Reading a minibinder's interface with a bacterial luciferase-like protein

We begin with a helical minibinder of 94 residues, lying against its target, a bacterial luciferase-like domain-containing protein.

The target sequence: MAPRLQFGVLQFFSWPGRRRSIPEVYRRAFERIDIMESSGGYEAVWLAEHHFTSHSVSPSVSMMGTHIAARTERLRIGTAVTLAPMYHPLRLAEEIALLDVLSDGRVNWGAGRGNDPQEFGVFGLDLPSSYARFRENVDIVLRAWQTDRLSYQGEFHSFDNVEVLPKPVQRPHPPVWLAASSLDAIEWSAKAGHSILMDPHSSHADIGVKYAAYRRGLRAAGHSADDRVTPMARLVAVAPTDAEAIEVAAQGAEWTVSSMRDPRRRGLSKKIRLASAEEKAQDTRSPQERYVQDVIIHGSPERVVEQIRRLREEIGLHYLMCAPLSHRSFLLFTEEVIPKLV

The starting binder: MSKKLREFQEEAREALRELKKVLDKLPPNASDDEQFQAIFDHLKNYFGEEFWMNITEDQFAILQHEFYKIFFEISYLLFFAMSQRRDIYSRKYR

A model of the two together, with the target as the first chain:
């Protein structure tokens, strides 16, 4: 039986061009979240964690989640993702459990390693061991929630008989998602029986391959594959016409790619190399063009509805975690797209 | 760190020193796509045809660290290679 199509919003708290004041960035985001709550069309808001970038001014998903929990009654509050290696794992366990208590059990806990070397460098964390630390920290958090007192002996942490409080209100704990972009990560997550979050950058064809690998890994480890919720994150550009939507998508792609560049080195570019005729014949699209054409969901409301239906059929999409590229895209998606898909 | 991962780290350092020579020969205003293609192809050629499909998360964290030390301004190109590796590979042969 195919799962019902669900929707969430991935909230970055973006500060494009630093044009608005910071309080206004957050106020507008919370107004959008109020619309999500009242519309009834969204399962969750999902909070991204980022540091040291205007791409996303969201350094604490637990603090932000607490504010949202007090502001909402029904909307679930997801993390997509907590950057688990960047926490002491008991602090992470405490904070997410507290959010679960304060939200009356509305937490969807997503965890990931983090991909930004600047974050690791500034925090003084060893990037080469970061995935091992990620695995250990997730294990510690889950054990802290499920035992009265934690004793643990790991590569990075050791604890003797520590009572970690509070415990979450959800039983046995908040539902867990792991960011899993590589086949290696997918296989590890499936073996452990955890759900996964699909990254916002892989092509839809690659996401289909990853979903198939995930389901195979679950079955091979003796887990049910039938009840899994595996959100796919996507930038979404909706406009009255396809041409307008392409412009919104192009700006969003440029914002996304440029935000990943390290701002500490500016102005010096390497010498341009003229591409050979063979190189141009293969794939001459810029990263931004490929991202718009192959990854971003964009178009008129009718075109977007068609795209989502196709993704259901072709790759088994059942949960779209959308990141609208403008307030207008958010309103059109909420008002014109979701009602035609439920 | 395991012996295999330490060996990979040394291989990554060598691969990236060779990559630096490749990138330094590019024109000074080389596009993001030209740099991306040089990085993608060099690492595939150095480590083998299946590199981008088979790299583990522990190996990628090491590669990312070593890459950032030399190429921090363009480290985002390595991130894209990891996130789009199969799609980029199949489009190369269309």
């Amino acid at each position: 039986m195919a799962p019902r199509l669900q929707f969430g919003v991935l909230q970055f708290f973006s500060w494009p061009g630093r044009r608005r004041s910071i309080p206004e960035v957050y106020r507008r985001a919370f107004e959008r979240i109020d619309i999500m709550e009242s519309s009834g069309g969204y399962e969750a808001v999902w909070l991204a964690e980022h540091h040291f970038t205007s791409h996303s001014v969201s350094p604490s998903v637990s603090m932000m989640g607490t504010h949202i929990a007090a502001r909402t009654e029904r909307l679930r509050i997801g993390t997509a993702v907590t950057l688990a290696p960047m926490y002491h794992p008991l602090r992470l366990a405490e904070e997410i459990a507290l959010l679960d208590v304060l939200s009356d059990g509305r937490v969807n806990w997503g965890a990931g390693r983090g991909n930004d070397p600047q974050e690791f460098g500034v925090f003084g964390l060893d990037l080469p061991s970061s995935y091992a630390r990620f695995r250990e920290n997730v294990d510690i958090v889950l054990r802290a929630w499920q035992t009265d007192r934690l004793s643990y002996q790991g590569e990075f942490h050791s604890f003797d008989n520590v009572e970690v409080l509070p415990k979450p209100v959800q039983r046995p704990h908040p539902p867990v998602w792991l960011a899993a972009s590589s086949l290696d990560a997918i296989e590890w997550s499936a073996k452990a029986g955890h759900s996964i979050l699909m990254d916002p950058h892989s092509s839809h064809a690659d996401i289909g391959v990853k979903y198939a690998a995930y389901r195979r890994g679950l079955r091979a480890a003796g887990h049910s594959a039938d009840d899994r919720v595996t959100p796919m994150a996507r930038l979404v550009a909706v406009a009255p016409t396809d041409a307008e939507a392409i412009e919104v998508a192009a700006q969003g792609a440029e914002w996304t790619v440029s935000s990943m560049r390290d701002p500490r080195r500016r102005g010096l570019s390497k010498k341009i190399r003229l591409a050979s005729a063979e190189e141009k014949a293969q794939d001459t699209r810029s990263p931004q063009e490929r991202y718009v054409q192959d990854v971003i969901i964009h178009g008129s409301p009718e075109r977007v509805v068609e795209q989502i239906r196709r993704l259901r059929e072709e790759i088994g999409l059942h949960y779209l975690m959308c990141a609208p590229l403008s307030h207008r895209s958010f309103l059109l998606f909420t008002e014109e797209v979701i009602p035609k898909l439920v | 760190m395991s012996k295999k991962l330490r060996e990979f780290q040394e291989e990554a350092r060598e691969a990236l020193r060779e990559l630096k020579k490749v990138l330094d020969k590019l024109p000074p205003n080389a596009s993001d796509d030209e740099q991306f293609q040089a990085i993608f192809d060099h690492l595939k050629n150095y480590f083998g045809e299946e590199f981008w499909m088979n790299i583990t998360e522990d190996q990628f964290a090491i590669l990312q660290h070593e890459f950032y030390k030399i190429f921090f301004e363009i480290s985002y190109l390595l991130f894209f290679a990891m996130s789009q590796r199969r799609d980029i590979y199949s489009r190369k042969y269309r």

The binder's helix 3 runs past target Pro117, Leu127 and Pro128, with its acidic end near target Tyr131 and Arg135. Helix 4 lays aromatic side chains around target Met260, and aspartates in helix 2 pair with target Arg261 and Arg290. Every structure and outcome here comes from computation, and none from an experiment. At each step we mutate the best binder so far, the incumbent, and compare the two.

1. We first take D58N, in helix 3, where Asp58 forms a salt bridge with target Arg135. The mutation is predicted to be deleterious, so we keep the starting design. The variant cannot be placed reliably on the target. Asparagine has nearly the shape of aspartate, which suggests that the negative charge is what matters.

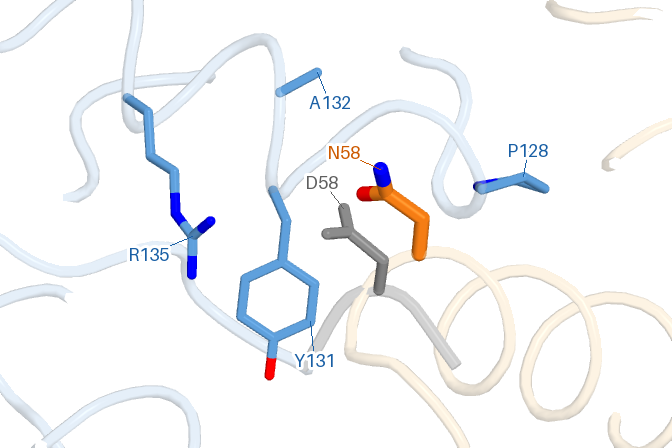
D58N, with the old side chain gray, the new one orange, and target Pro128, Tyr131, Ala132 and Arg135 blue. Throughout, dashed lines are the polar contacts of just the one model drawn; the text goes by what most predictions agree on, which may be fewer bonds.

2. Next is F72P, in the loop between helices 3 and 4, where Phe72 rests against target Asp262 and Arg264. Predicted affinity is far higher, and this becomes the incumbent. Pro72 has no lasting target contact, but the binder shifts: its Asp32 pairs with target Arg265 and its Phe36 meets target Pro287, while its Asp33 loses the salt bridge to target Arg290. Proline restricts the backbone, so it may hold the loop in a shape that seats the helices better.

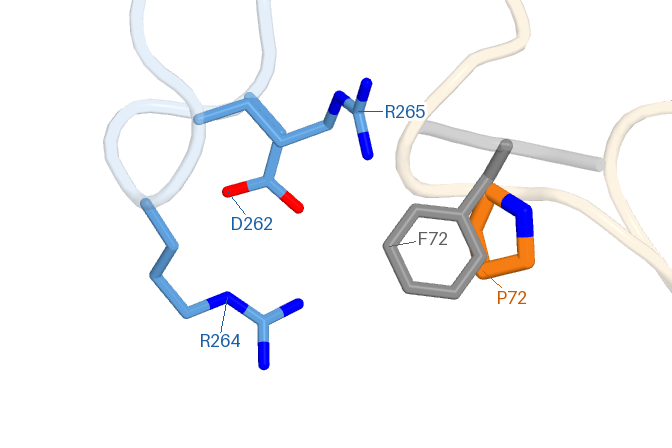
F72P beside target Asp262, Arg264 and Arg265.

3. Now H65Y and Y76F come together. His65, in helix 3, touches target Leu127 and Pro128; Tyr76, in helix 4, lies against target Val257 and Arg261, hydrogen-bonding to the latter. The pair is predicted to be neutral and is left behind. Tyr65 keeps the same neighbours, and Phe76 retains only the packing against Arg261. Both positions remain aromatic, which may be why little changes.

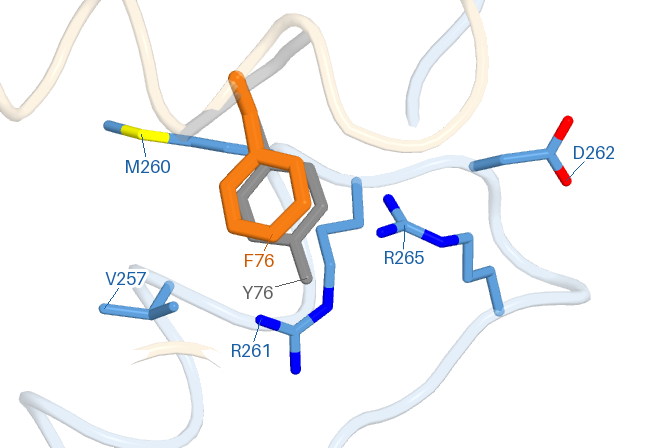
Y76F among target Val257, Met260 and Arg261.

4. R86N changes a residue in the loop after helix 4 that leans on target Asp206. Predicted affinity is about the same, and the incumbent stays. Asn86 still touches Asp206, so this contact does not appear to need a positive charge.

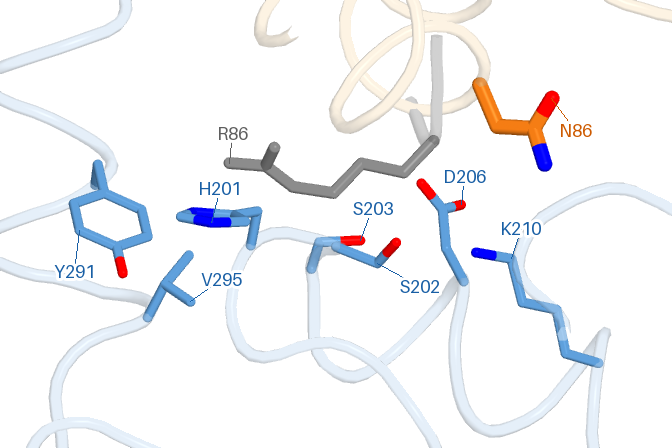
R86N near target Ser203, Asp206 and Lys210.

5. Back in helix 3, A61D replaces a methyl group resting on target Pro128. The predicted effect is strongly negative, and we keep alanine. Asp61 does form a salt bridge with target Arg113, but in a shifted pose where binder Asp32 loses its bridges to target Arg261 and Arg265. A carboxylate probably suits the nonpolar spot beside Pro128 poorly. Notice that a new salt bridge can accompany a poorer interface.

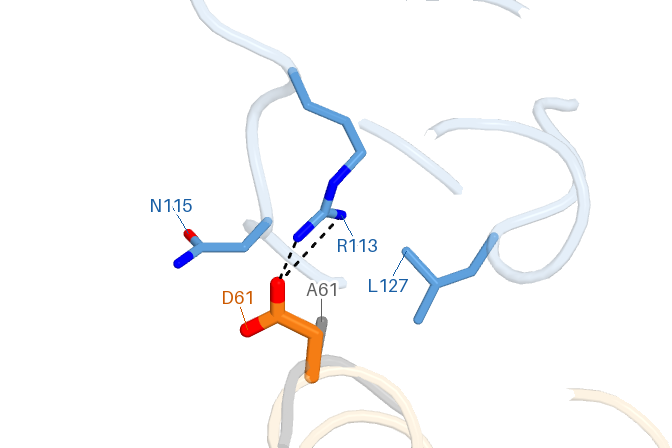
A61D with target Arg113, Asn115 and Leu127, the old binder overlaid on the new pose.

6. With Y76D, a short acid replaces the ring that meets target Val257 and Arg261. This is predicted to be neutral, so tyrosine remains. Asp76 touches target Met260 instead, and we can infer that the ring is dispensable in this background.

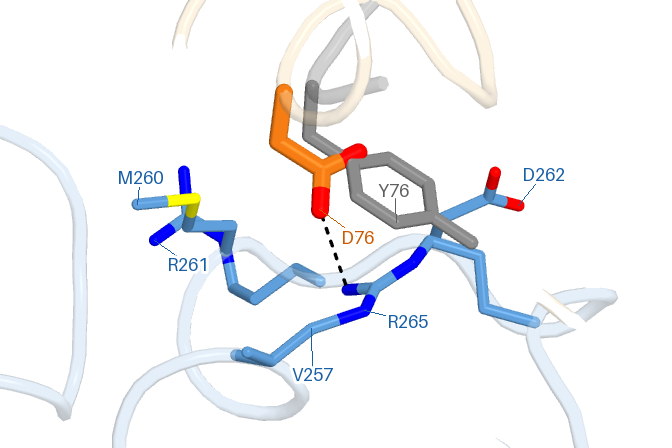
Y76D among target Val257, Met260 and Arg261.

7. This step combines E57I and A61V in helix 3. Glu57 lies against target Tyr131 and Ala185 and hydrogen-bonds to target Ser182 and, through backbone, Asp184; Ala61 sits on target Pro128. Together they are predicted to destabilize the complex greatly, and neither is kept. No dependable pose emerges. Lost polar bonding or crowding by branched side chains could be responsible, but we cannot separate the mutations.

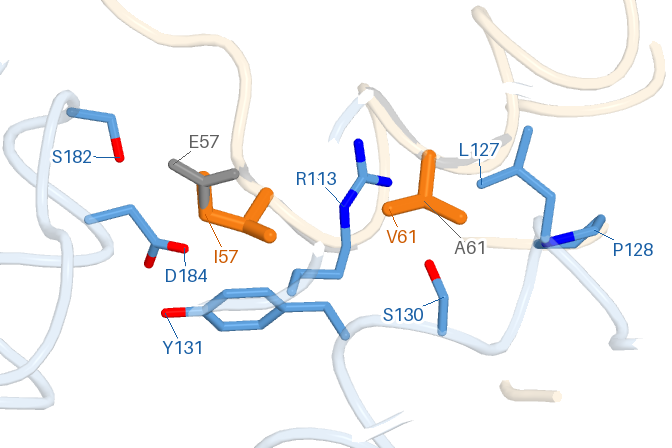
E57I and A61V overlaid on the earlier pose, with target Pro128, Tyr131, Ser182 and Asp184.

8. Here Y76F comes alone, removing the hydroxyl from the tyrosine that contacts target Val257 and hydrogen-bonds to target Arg261. Predicted affinity hardly moves, and the incumbent stands. Phe76 lies against both residues without the hydrogen bond, which therefore seems to contribute little.

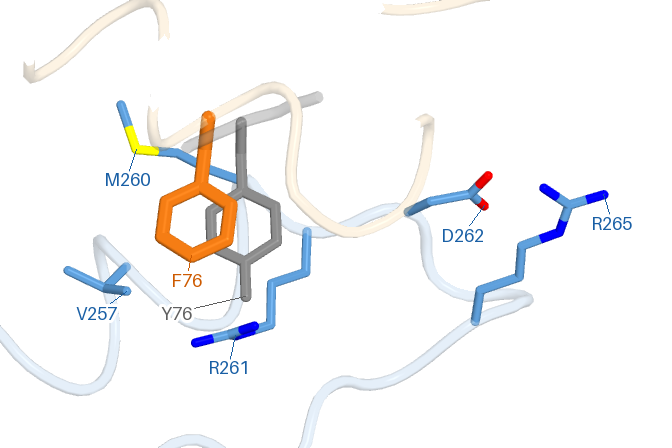
Y76F with target Val257, Arg261 and Arg265.

9. In helix 2, D33N takes the charge off a residue now resting against target Ser286. The mutation is predicted to be beneficial, and we carry it forward. Asn33 keeps that contact and adds a hydrogen bond to the backbone of target Thr284. Elsewhere, binder Phe79 reaches target Met260, and binder Phe80 reaches target Pro287 and Tyr291. A plausible reason is that an amide can donate a hydrogen bond to a backbone carbonyl, which a carboxylate cannot.

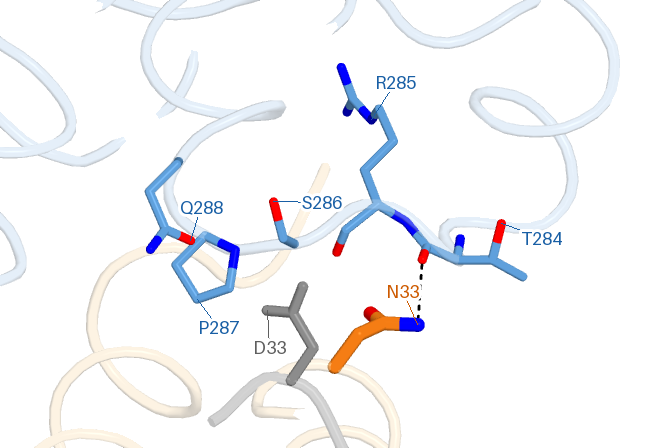
D33N beside target Thr284, Ser286 and Pro287.

10. Consider D58I with Y89A. Asp58 pairs with target Arg135, while Tyr89, in helix 5, nestles among target Leu183, Asp206, Val209 and Lys210. Predicted affinity is far lower, so we set both aside. The variant has no trustworthy placement. Losing the charge would fit step 1, though losing the tyrosine's broad surface may also contribute.

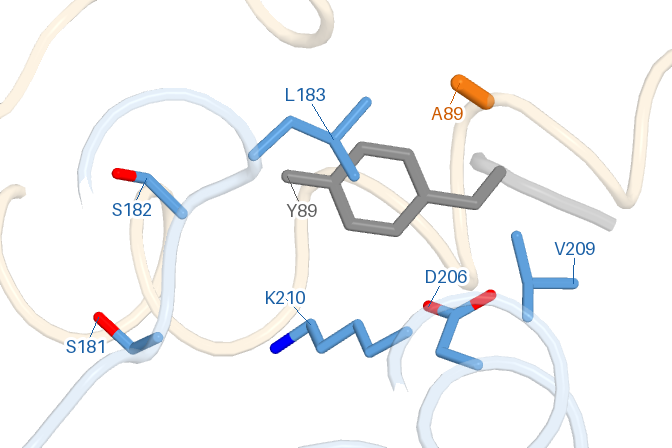
Y89A overlaid on the earlier pose, with target Leu183, Asp206, Val209 and Lys210.

11. Another pair is Q35L and R94Q. Gln35, in helix 2, only grazes target Arg265, and the terminal Arg94 has no persistent target partner. The predicted effect is positive, and both join the incumbent. Leu35 still only grazes Arg265 and Gln94 stays free, so their own contacts do not explain the gain. Binder Ala30 acquires a backbone hydrogen bond to target Arg265 and binder Glu73 settles against target Arg264, hinting at an indirect effect that we cannot assign to either mutation.

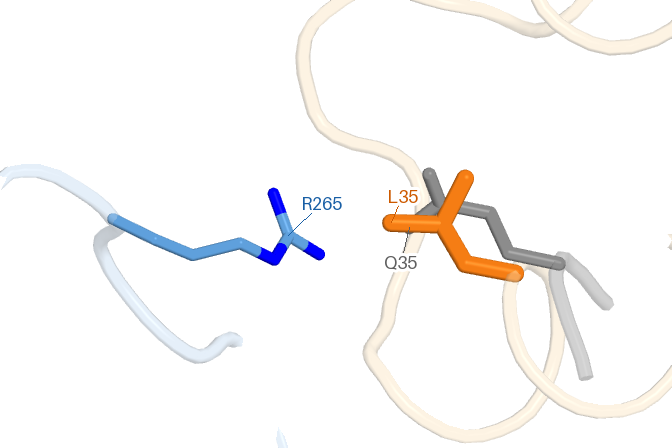
Q35L near target Arg265.

12. Q84H lies in helix 4. In the incumbent, Gln84 sits against target Pro287 and Arg290, with hydrogen bonds involving backbone to each. The mutation is predicted to be strongly deleterious, and glutamine stays. His84 keeps only a hydrogen bond to Arg290; the binder shifts, and its Ala30 and Asp32 lose their bonds to target Arg265. The stiffer ring probably cannot reproduce the reach and geometry of glutamine's amide.

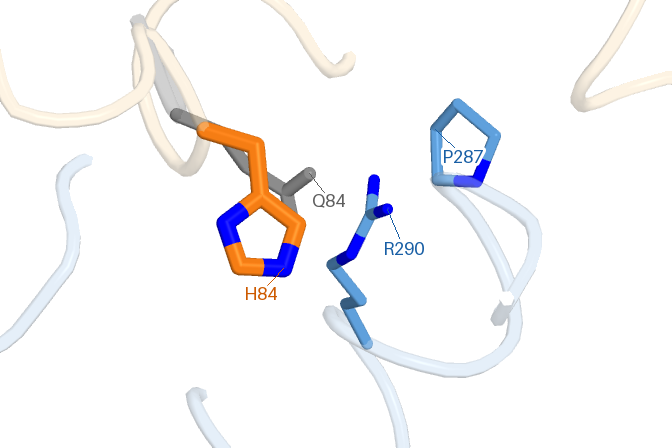
Q84H with target Pro287 and Arg290, the old binder overlaid on the new pose.

13. F60V shrinks a helix 3 residue that just brushes target Arg113. The predicted effect is negligible, and we do not adopt it. Val60 is equally peripheral. The pose does move, with binder Asp32 trading its salt bridges for a hydrogen bond and packing with target Gln288, so gains and losses may cancel.

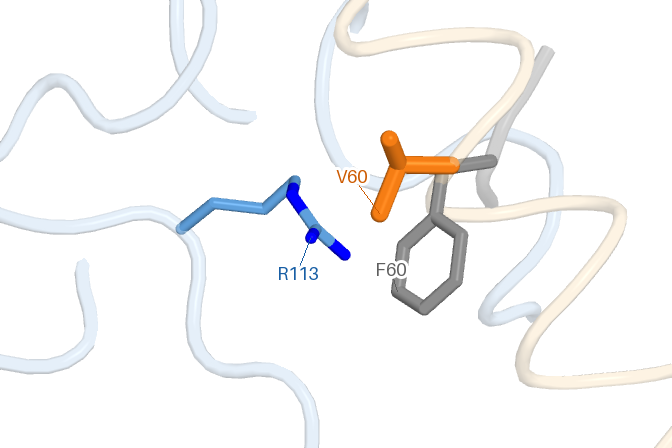
F60V near target Arg113.

14. We return to Asp58, now touching target Tyr131 as well as pairing with target Arg135, for D58W. This is predicted to destabilize the complex severely, and aspartate is retained. Trp58 lies against target Arg113, Ser130 and Tyr131 in a displaced pose, with no salt bridge. Extra surface apparently cannot replace the charge, which asparagine and isoleucine also lack.

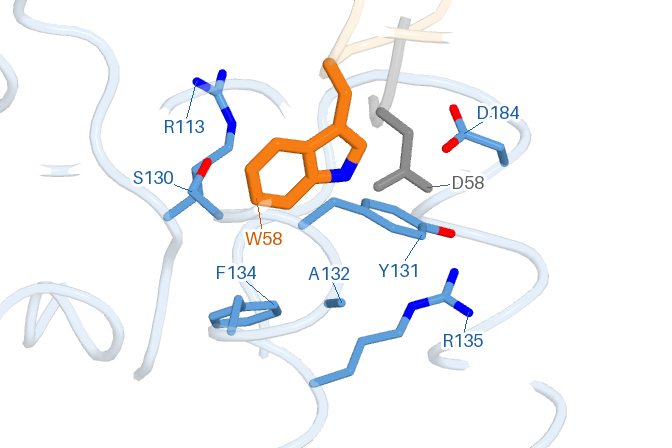
D58W among target Arg113, Ser130, Tyr131 and Arg135.

15. F80I changes a helix 4 ring surrounded by target Val257, Met260, Pro287 and Tyr291. Predicted affinity is lower, so we keep phenylalanine. Ile80 reaches Val257 and Pro287 but misses Met260 and Tyr291. Being hydrophobic seems insufficient here: the patch probably needs the breadth of a ring.

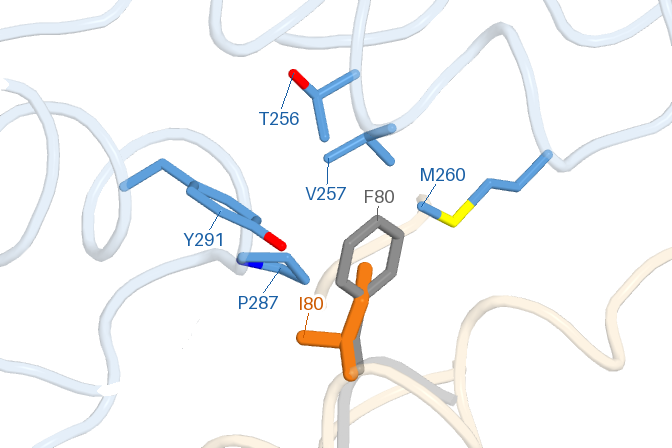
F80I among target Val257, Met260, Pro287 and Tyr291.

16. E73D shortens a loop residue that touches target Asp262 and forms a salt bridge with target Arg264. It is predicted to be neutral, leaving the incumbent in place. Asp73 contacts only Asp262, suggesting that this salt bridge adds little.

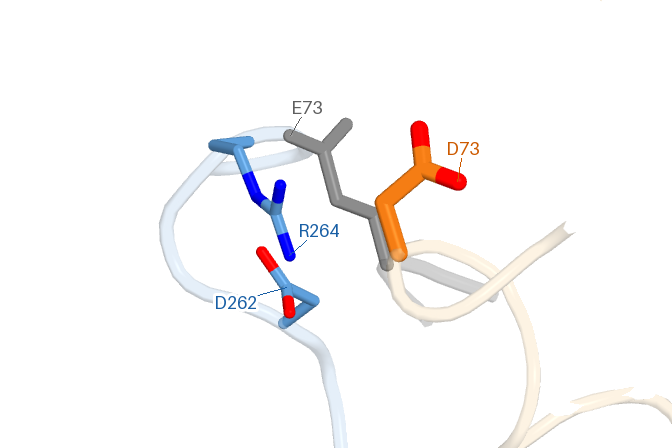
E73D beside target Asp262 and Arg264.

The best design overall is the one from step 11, carrying D33N, Q35L, F72P and R94Q. Its predicted affinity is far higher than that of the start, and its interface is modelled with confidence.

Its sequence: MSKKLREFQEEAREALRELKKVLDKLPPNASDNELFQAIFDHLKNYFGEEFWMNITEDQFAILQHEFYKIFPEISYLLFFAMSQRRDIYSRKYQ

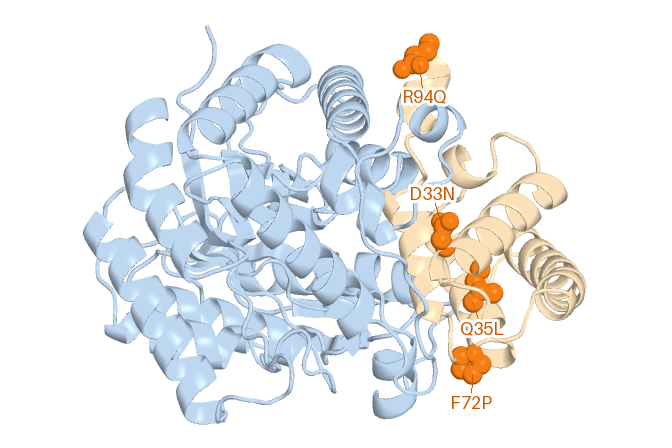
The whole final complex, with the target pale blue, the binder pale orange, and side chains that differ from the start as orange spheres.

So what does this target want from a binder? In helix 3, the predictions favor an acid at position 58, facing target Arg135, and a small, uncharged residue at 61, against target Pro128. In helix 4, they favor a broad aromatic at 80, spanning the patch around target Met260 and Tyr291, and glutamine at 84, bonding to the backbone of target Pro287. They also prefer proline at loop position 72 and a neutral amide at 33, near target Thr284. Binder Glu57, Tyr89, Leu35 and Gln94 seem worth keeping, though the evidence for them comes only from paired mutations.

Binder positions 60, 73, 76 and 86 tolerate the replacements tried, as does 65 within a pair, so a visible contact need not be an important one. What the predictions warn against is removing the charge at 58, adding an acid at 61, trading the ring at 80 for a smaller branched side chain, or putting histidine at 84.